# Designing a minibinder for a PqqD family protein

The target is a PqqD family protein from an Omnitrophica bacterium: MDLSQRYTIDKDKVTYRIIDNEAVILNLDNGYYYSLNEVGTRIWEAIDKQKDLSQILNFLKEEHQLPERQLKSDLMGLVKDLEKEELIGTYEPQQRLAGLHKITA

The starting 66-residue minibinder is: SIKMKKYKLPKKIFLLMRSLEEEDEEAIEEIVEELVEEEEEEEISPEILRVLAQLYIDWLRRRRRR

This is the structural model for those sequences.
Amino acid sequence: MDLSQRYTIDKDKVTYRIIDNEAVILNLDNGYYYSLNEVGTRIWEAIDKQKDLSQILNFLKEEHQLPERQLKSDLMGLVKDLEKEELIGTYEPQQRLAGLHKITA
Amino acid sequence: SIKMKKYKLPKKIFLLMRSLEEEDEEAIEEIVEELVEEEEEEEISPEILRVLAQLYIDWLRRRRRR
């Protein structure tokens, strides 16, 4: 996982709302919902706005008085958790669509 | 720190989702308000139920207009 990586939210199966700076996320495919605290919500919003991980880390550094190493570790941990729950996926605009079309169609 | 919590969807939300598959948008808002009002003191707060119902409505709107 590298900081230039960009992720996306699959809006066909994931929907969310932010209440009091905390996200409530529903995954319609697996029947679970999730909550994120304020910092996690800022990261989630940035992913939805298609920021890469380095942009997100810089944003977190500006908002929090925490060591960069800790913020990076926490960011990577959340990204792995979000990916595991299928709430986000890697962004591969041209190559990913072409590969899927070949396999399924 | 950064925290994510995972919860199973309440049974009432699954029932709501089935009830709303055929309803139009204005009827949905009425059904949601009735669901929250009937819920007195269960395992989950009425506020969370309302949020989950609204999440489903938001998703339906995207599906119907895409």

The binder's first strand pairs with the target strand around Y33 and S35, while its third helix lies across target T15, R17, V24 and L26. All structures and binding effects here are computed predictions, not laboratory results.

Each round tests substitutions in the template, the best design so far. Residues belong to the binder unless marked as the target's.

## Round 1

Q: K3, K5 and Y7 form backbone hydrogen bonds with target N37, S35 and Y33, respectively, and R66 grazes target D12. What do K3Y, K5P, Y7K and R66F do together?

A: The variant ranks lower. The strands stay paired, but position 3 loses a hydrogen bond to target N37 and P10 leaves target Y33, while M4 gains target L82. Proline may suit the strand poorly, though no substitution is tested alone.

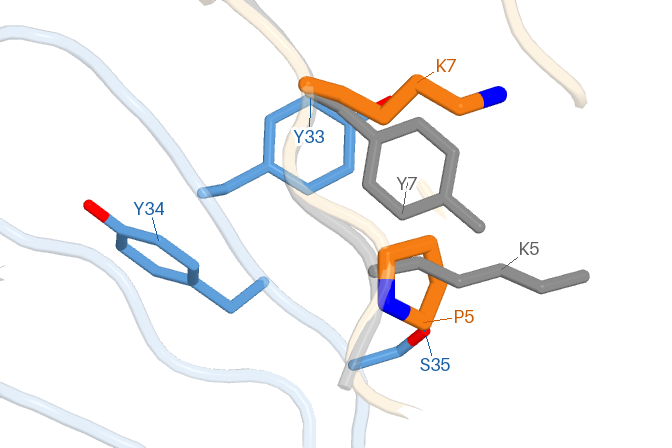
Y7K and K5P beside target Y33, Y34 and S35, with old side chains gray, new ones orange and target residues blue. Dashes in these pictures mark polar contacts in a single prediction; some don't hold up in repeat predictions, and the text doesn't count them.

## Round 2

Q: I48, in the third helix, rests against target Y33. How does I48L compare?

A: It ranks about level, and the template stays. Leucine meets the same ring, so either hydrophobic shape seems to serve.

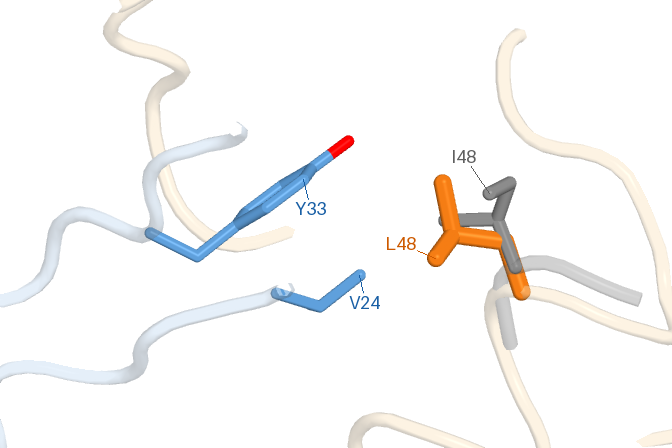
I48L with target V24 and Y33.

## Round 3

Q: P10, in the loop after the strand, also touches target Y33. What follows from P10V?

A: The calculation disfavors it and cannot place the binder reliably. Valine is also nonpolar, so the missing ingredient may be proline's restraint on the backbone.

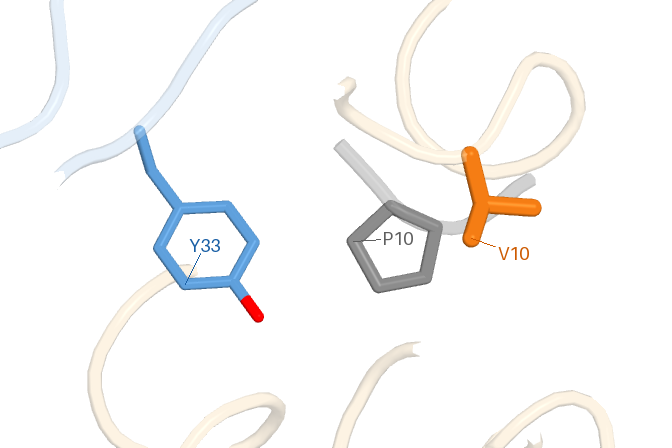
P10V with target Y33.

## Round 4

Q: The backbone of S1 hydrogen-bonds to target N37, while M17, Q54 and R66 only brush target L28, R17 and D12, respectively. How do S1H, M17V, Q54Y and R66H fare?

A: The ranking hardly moves, so none is kept. H1 retains the backbone bond, and the other new side chains find no lasting partner. V51 gains target R17, while P10 loses target Y33 and L55 loses target V24. These peripheral changes may matter little, or may cancel.

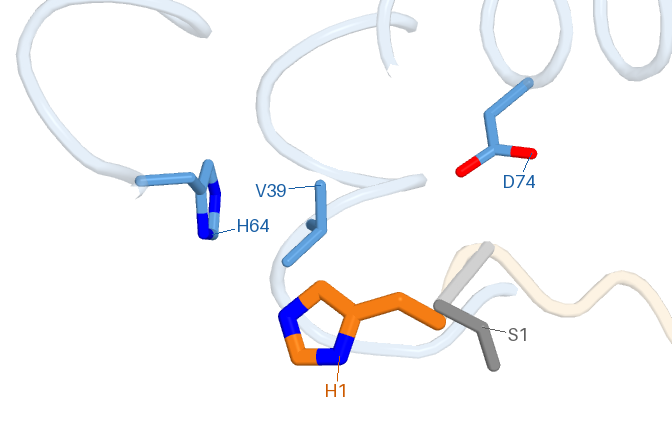
S1H with target V39, H64 and D74.

## Round 5

Q: F14, in the first helix, skims target G31. What happens when F14Y adds a hydroxyl?

A: The variant ties with the template and is set aside. Tyrosine makes no persistent contact, and L9 slips off target Y33. The hydroxyl apparently finds nothing useful to bond with.

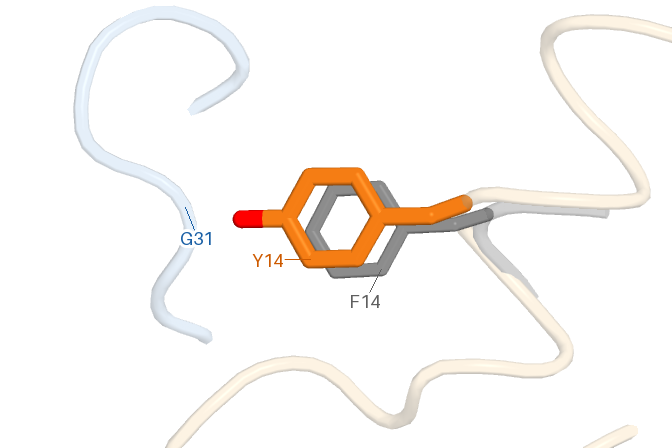
F14Y with target G31.

## Round 6

Q: K8 lies against target Y32, P10 and I48 meet target Y33, and Q54 grazes target R17. Where do K8R, P10L, I48L and Q54M leave the design?

A: It scores below the template, with its placement uncertain. P10L is the leading suspect, since I48L alone is neutral and P10V alone unsettles the complex, but the others could contribute.

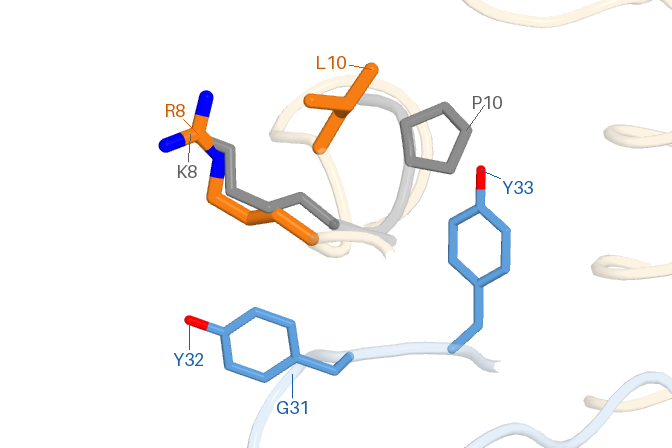
K8R and P10L with target G31, Y32 and Y33.

## Round 7

Q: I2 sits among target V39, I43, D74 and L78, K5 pairs with target S35, and P10 touches target Y33. L55 covers target T15, Y16, R17, V24 and L26. What comes of I2W, K5E, P10D and L55D?

A: This design ranks far lower, and no dependable arrangement emerges. It removes the loop proline and puts a charge against a largely nonpolar patch at position 55. Either could be costly, as could the bulky tryptophan.

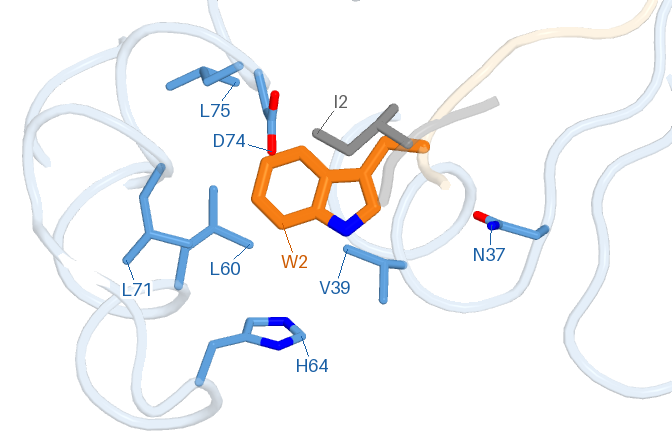
I2W with target N37, V39, L60, H64, L71, D74 and L75.

## Round 8

Q: M17, in the first helix, makes only glancing contact with target L28. What is the effect of M17L?

A: The calculation favors it, and it becomes the template. Leucine itself has no lasting target contact, but neighboring R18 now hydrogen-bonds to the backbone of target L28. P10 loses target Y33, and L55 no longer nestles against target T15. The benefit is probably indirect, perhaps from how the first helix settles.

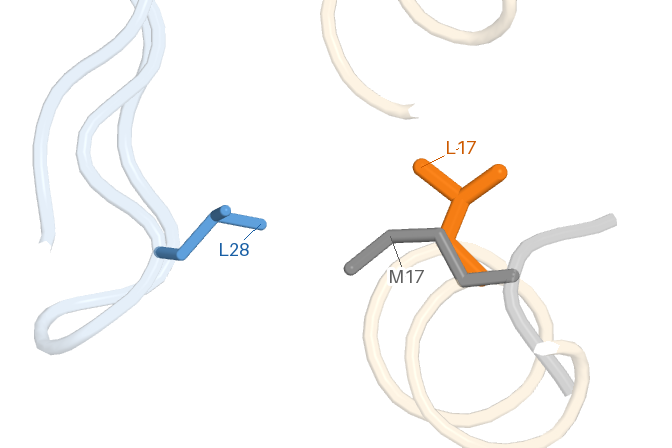
M17L with target L28.

## Round 9

Q: K3 bonds to target N37, and L9 pairs with target G31 and touches target Y33. F14 now rests on target L28 and G31, and Y56 on target L28. How do K3E, L9Y, F14H and Y56Q perform?

A: Together they rank lower. E3 keeps its bonds, and Y9 trades target Y33 for L26, L28 and Y32. H14 and Q56 largely let go, R18 loses its hydrogen bond, and E47 approaches the like-charged target D20. Losing aromatic cover around target L28 is one plausible cause.

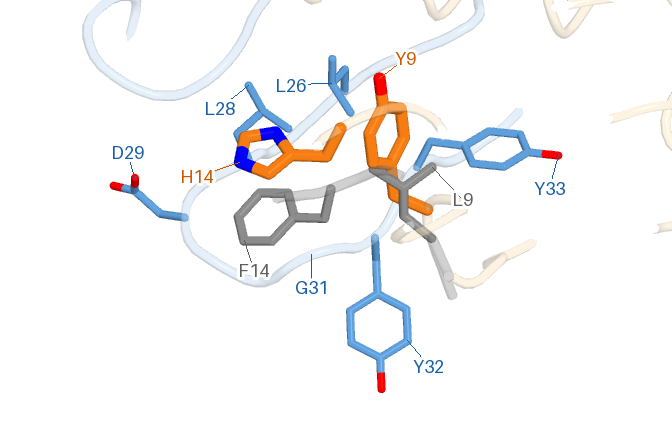
L9Y and F14H with target L26, L28, D29, G31, Y32 and Y33.

## Round 10

Q: I2 occupies the patch around target V39 and I43, L9 touches target Y33, F14 meets target L28 and G31, and L55 covers target V24 and L26. What results from I2M, L9Y, F14L and L55M?

A: The combination is disfavored. M2 reaches target L60 and L75, Y9 spreads onto target L26 and Y32, and M55 adds target I25. However, L14 retreats from target L28 and V51 loses target V24. As in round 9, both L9 and F14 are replaced, which casts suspicion on those changes without separating them.

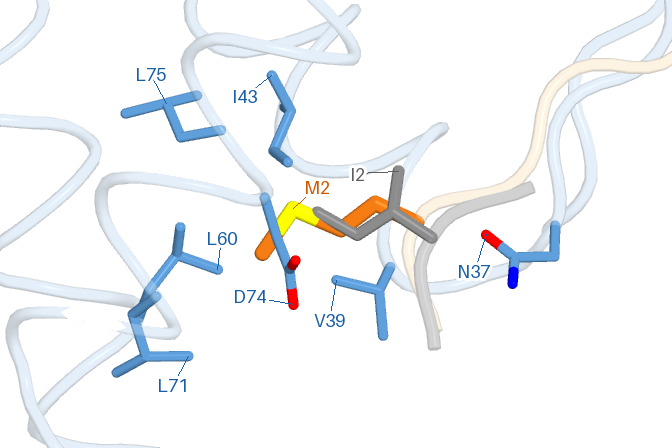
I2M with target N37, V39, I43, L60, L71, D74 and L75.

## Round 11

Q: D58, in the third helix, forms a salt bridge with target R17. D58E keeps the charge and lengthens the side chain. How does it rank?

A: It scores below the template. The bridge survives and Q54 gains a hydrogen bond to target R17, but L55 loses target V24 and its backbone bond to target T15, and R62 loses its bond to target V14. The extra length may nudge the helix out of position.

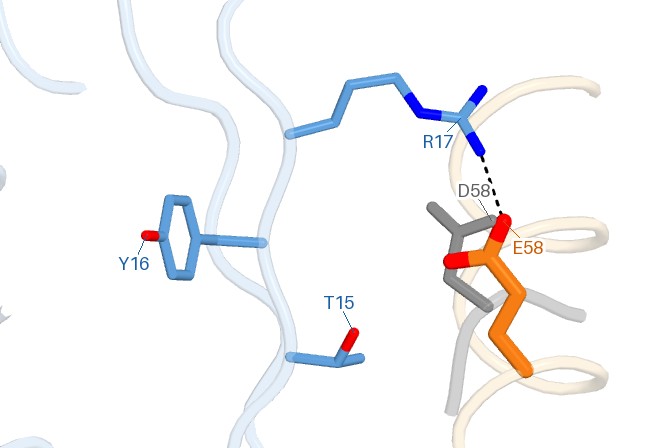
D58E with target T15, Y16 and R17.

## Round 12

Q: I2 contacts target V39, I43, D74 and L78. What does I2L change?

A: The ranking is essentially unchanged, and isoleucine stays. Leucine meets the same residues, although K3 loses a hydrogen bond to target N37. This patch seems indifferent to where the side chain branches.

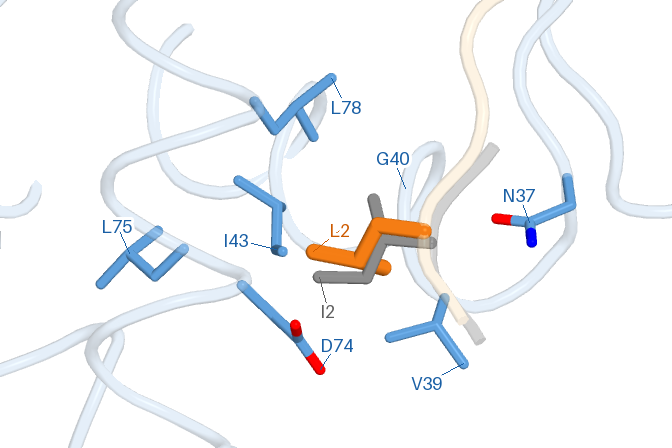
I2L with target N37, V39, G40, I43, D74, L75 and L78.

## Round 13

Q: K5 pairs with target S35, E22 and E41 have no regular target partners, and L55 sits against target Y16, R17, V24 and L26. How do K5R, E22P, E41D and L55M turn out?

A: They score above the template, and all are carried forward. R5 preserves the pairing, while P22 and D41 stay off the interface. M55 keeps leucine's neighbors and also presses against target T15 and I25. R62 bonds to target T15, though W59 and R62 lose bonds to the target backbone. Flexible methionine may fill the patch better, but it also appears in the disfavored round 10, so the credit stays with the group.

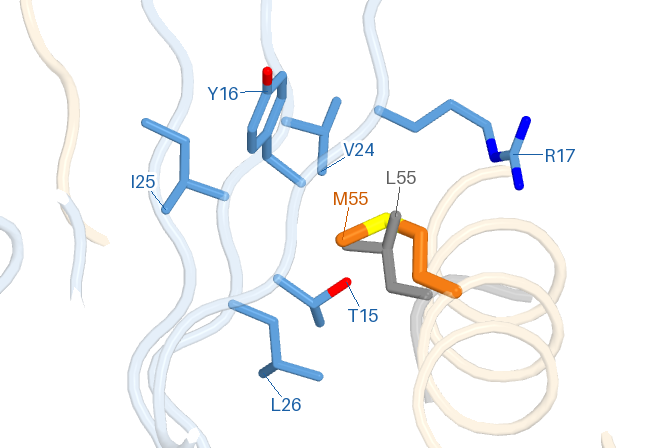
L55M with target T15, Y16, R17, V24, I25 and L26.

## Round 14

Q: I2 occupies the patch around target V39 and L78, and K3 bonds to target N37. K6 lies along target Y32 and Y34 and forms a salt bridge with target E85. What do I2P, K3P and K6R bring?

A: This set ranks higher and becomes the template. P2 gives up the patch, while P3 touches target L78 and keeps a backbone bond to target N37. R6 maintains the bridge, and Y7 gains a hydrogen bond to target S35. The prolines may stiffen the approach to the strand enough to offset the lost contacts.

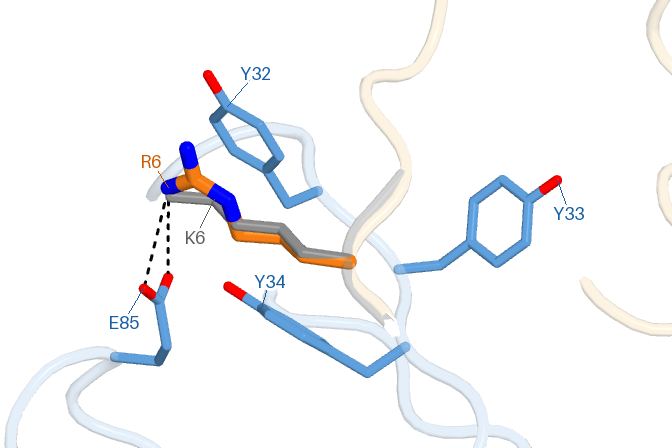
K6R with target Y32, Y33, Y34 and E85.

## Round 15

Q: P3 touches target L78, R6 bridges to target E85, and Y7 meets target Y33 and S35. How does the design respond to P3M, R6Q and Y7V?

A: It scores about the same, so the template holds. M3 extends onto target V39, G40, I43 and D74, and S1 picks up target L78 and D81. Q6 forfeits the salt bridge, and V7 lacks the hydrogen bond to target S35. Added nonpolar contact may balance the polar losses.

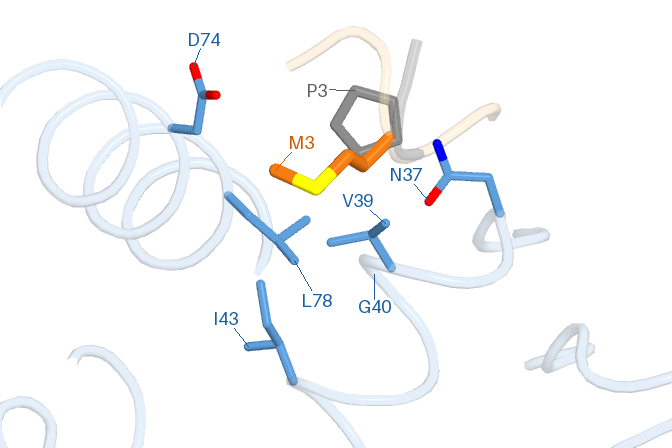
P3M with target N37, V39, G40, I43, D74 and L78.

## Round 16

Q: R6 lies along target Y32 and Y34 and pairs with target E85. What does the reversal R6K do?

A: The calculation shows no clear preference, and arginine stays. Lysine keeps both tyrosine contacts and the bridge. This suggests that the gain in round 14 owes more to the prolines than to K6R.

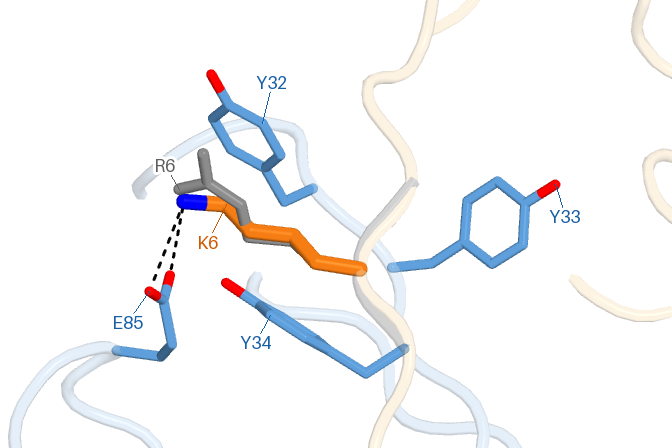
R6K with target Y32, Y33, Y34 and E85.

## Round 17

Q: M55 contacts target T15, Y16, R17, V24, I25 and L26. How does M55F compare?

A: It ranks far lower. Phenylalanine keeps all these neighbors except target I25, a small change that does not explain so large a drop. The rigid ring may be too bulky for the space between helix and sheet.

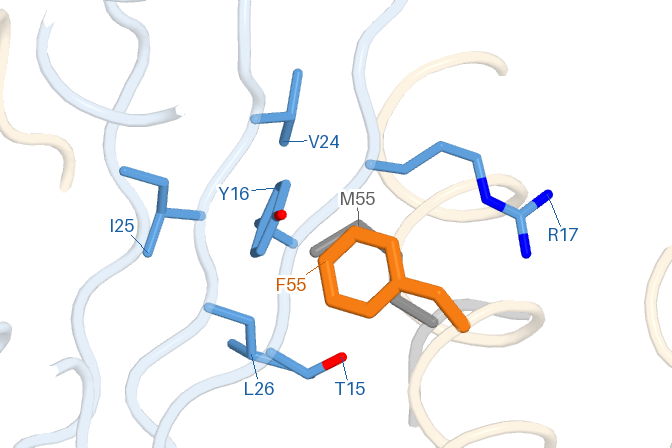
M55F with target T15, Y16, R17, V24, I25 and L26.

## What this target wants

The best design comes from round 14 and ranks far above the start, with a confidently predicted interface. It carries I2P, K3P, K5R, K6R, M17L, E22P, E41D and L55M.

Its sequence is: SPPMRRYKLPKKIFLLLRSLEPEDEEAIEEIVEELVEEEEDEEISPEILRVLAQMYIDWLRRRRRR

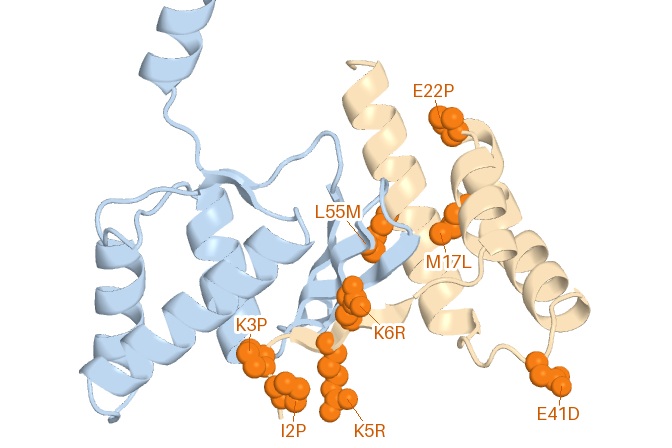
The final complex, with the target pale blue, the binder pale orange and side chains that differ from the start as orange spheres.

The predictions favor a binder whose positions 3, 5, 7 and 9 pair through their backbone with target N37, S35, Y33 and G31. Lysine or arginine at 6 suits target E85 and the nearby tyrosines. Hydrophobic side chains such as Y7, L9, I48 and L52 surround target Y33, while F14, Y56 and W59 cover target L28.

On the third helix, the favored designs place methionine or leucine at 55 over target V24 and L26, and the short aspartate at 58 opposite target R17. Away from direct contact, the calculation prefers leucine to methionine at 17, and it favors prolines at 2 and 3 when introduced together.

The changes to avoid, by these predictions, are replacing P10, lengthening D58 and putting phenylalanine at 55. A charge at 55 and the joint replacement of L9 and F14 also look risky, though both are tested only alongside other substitutions.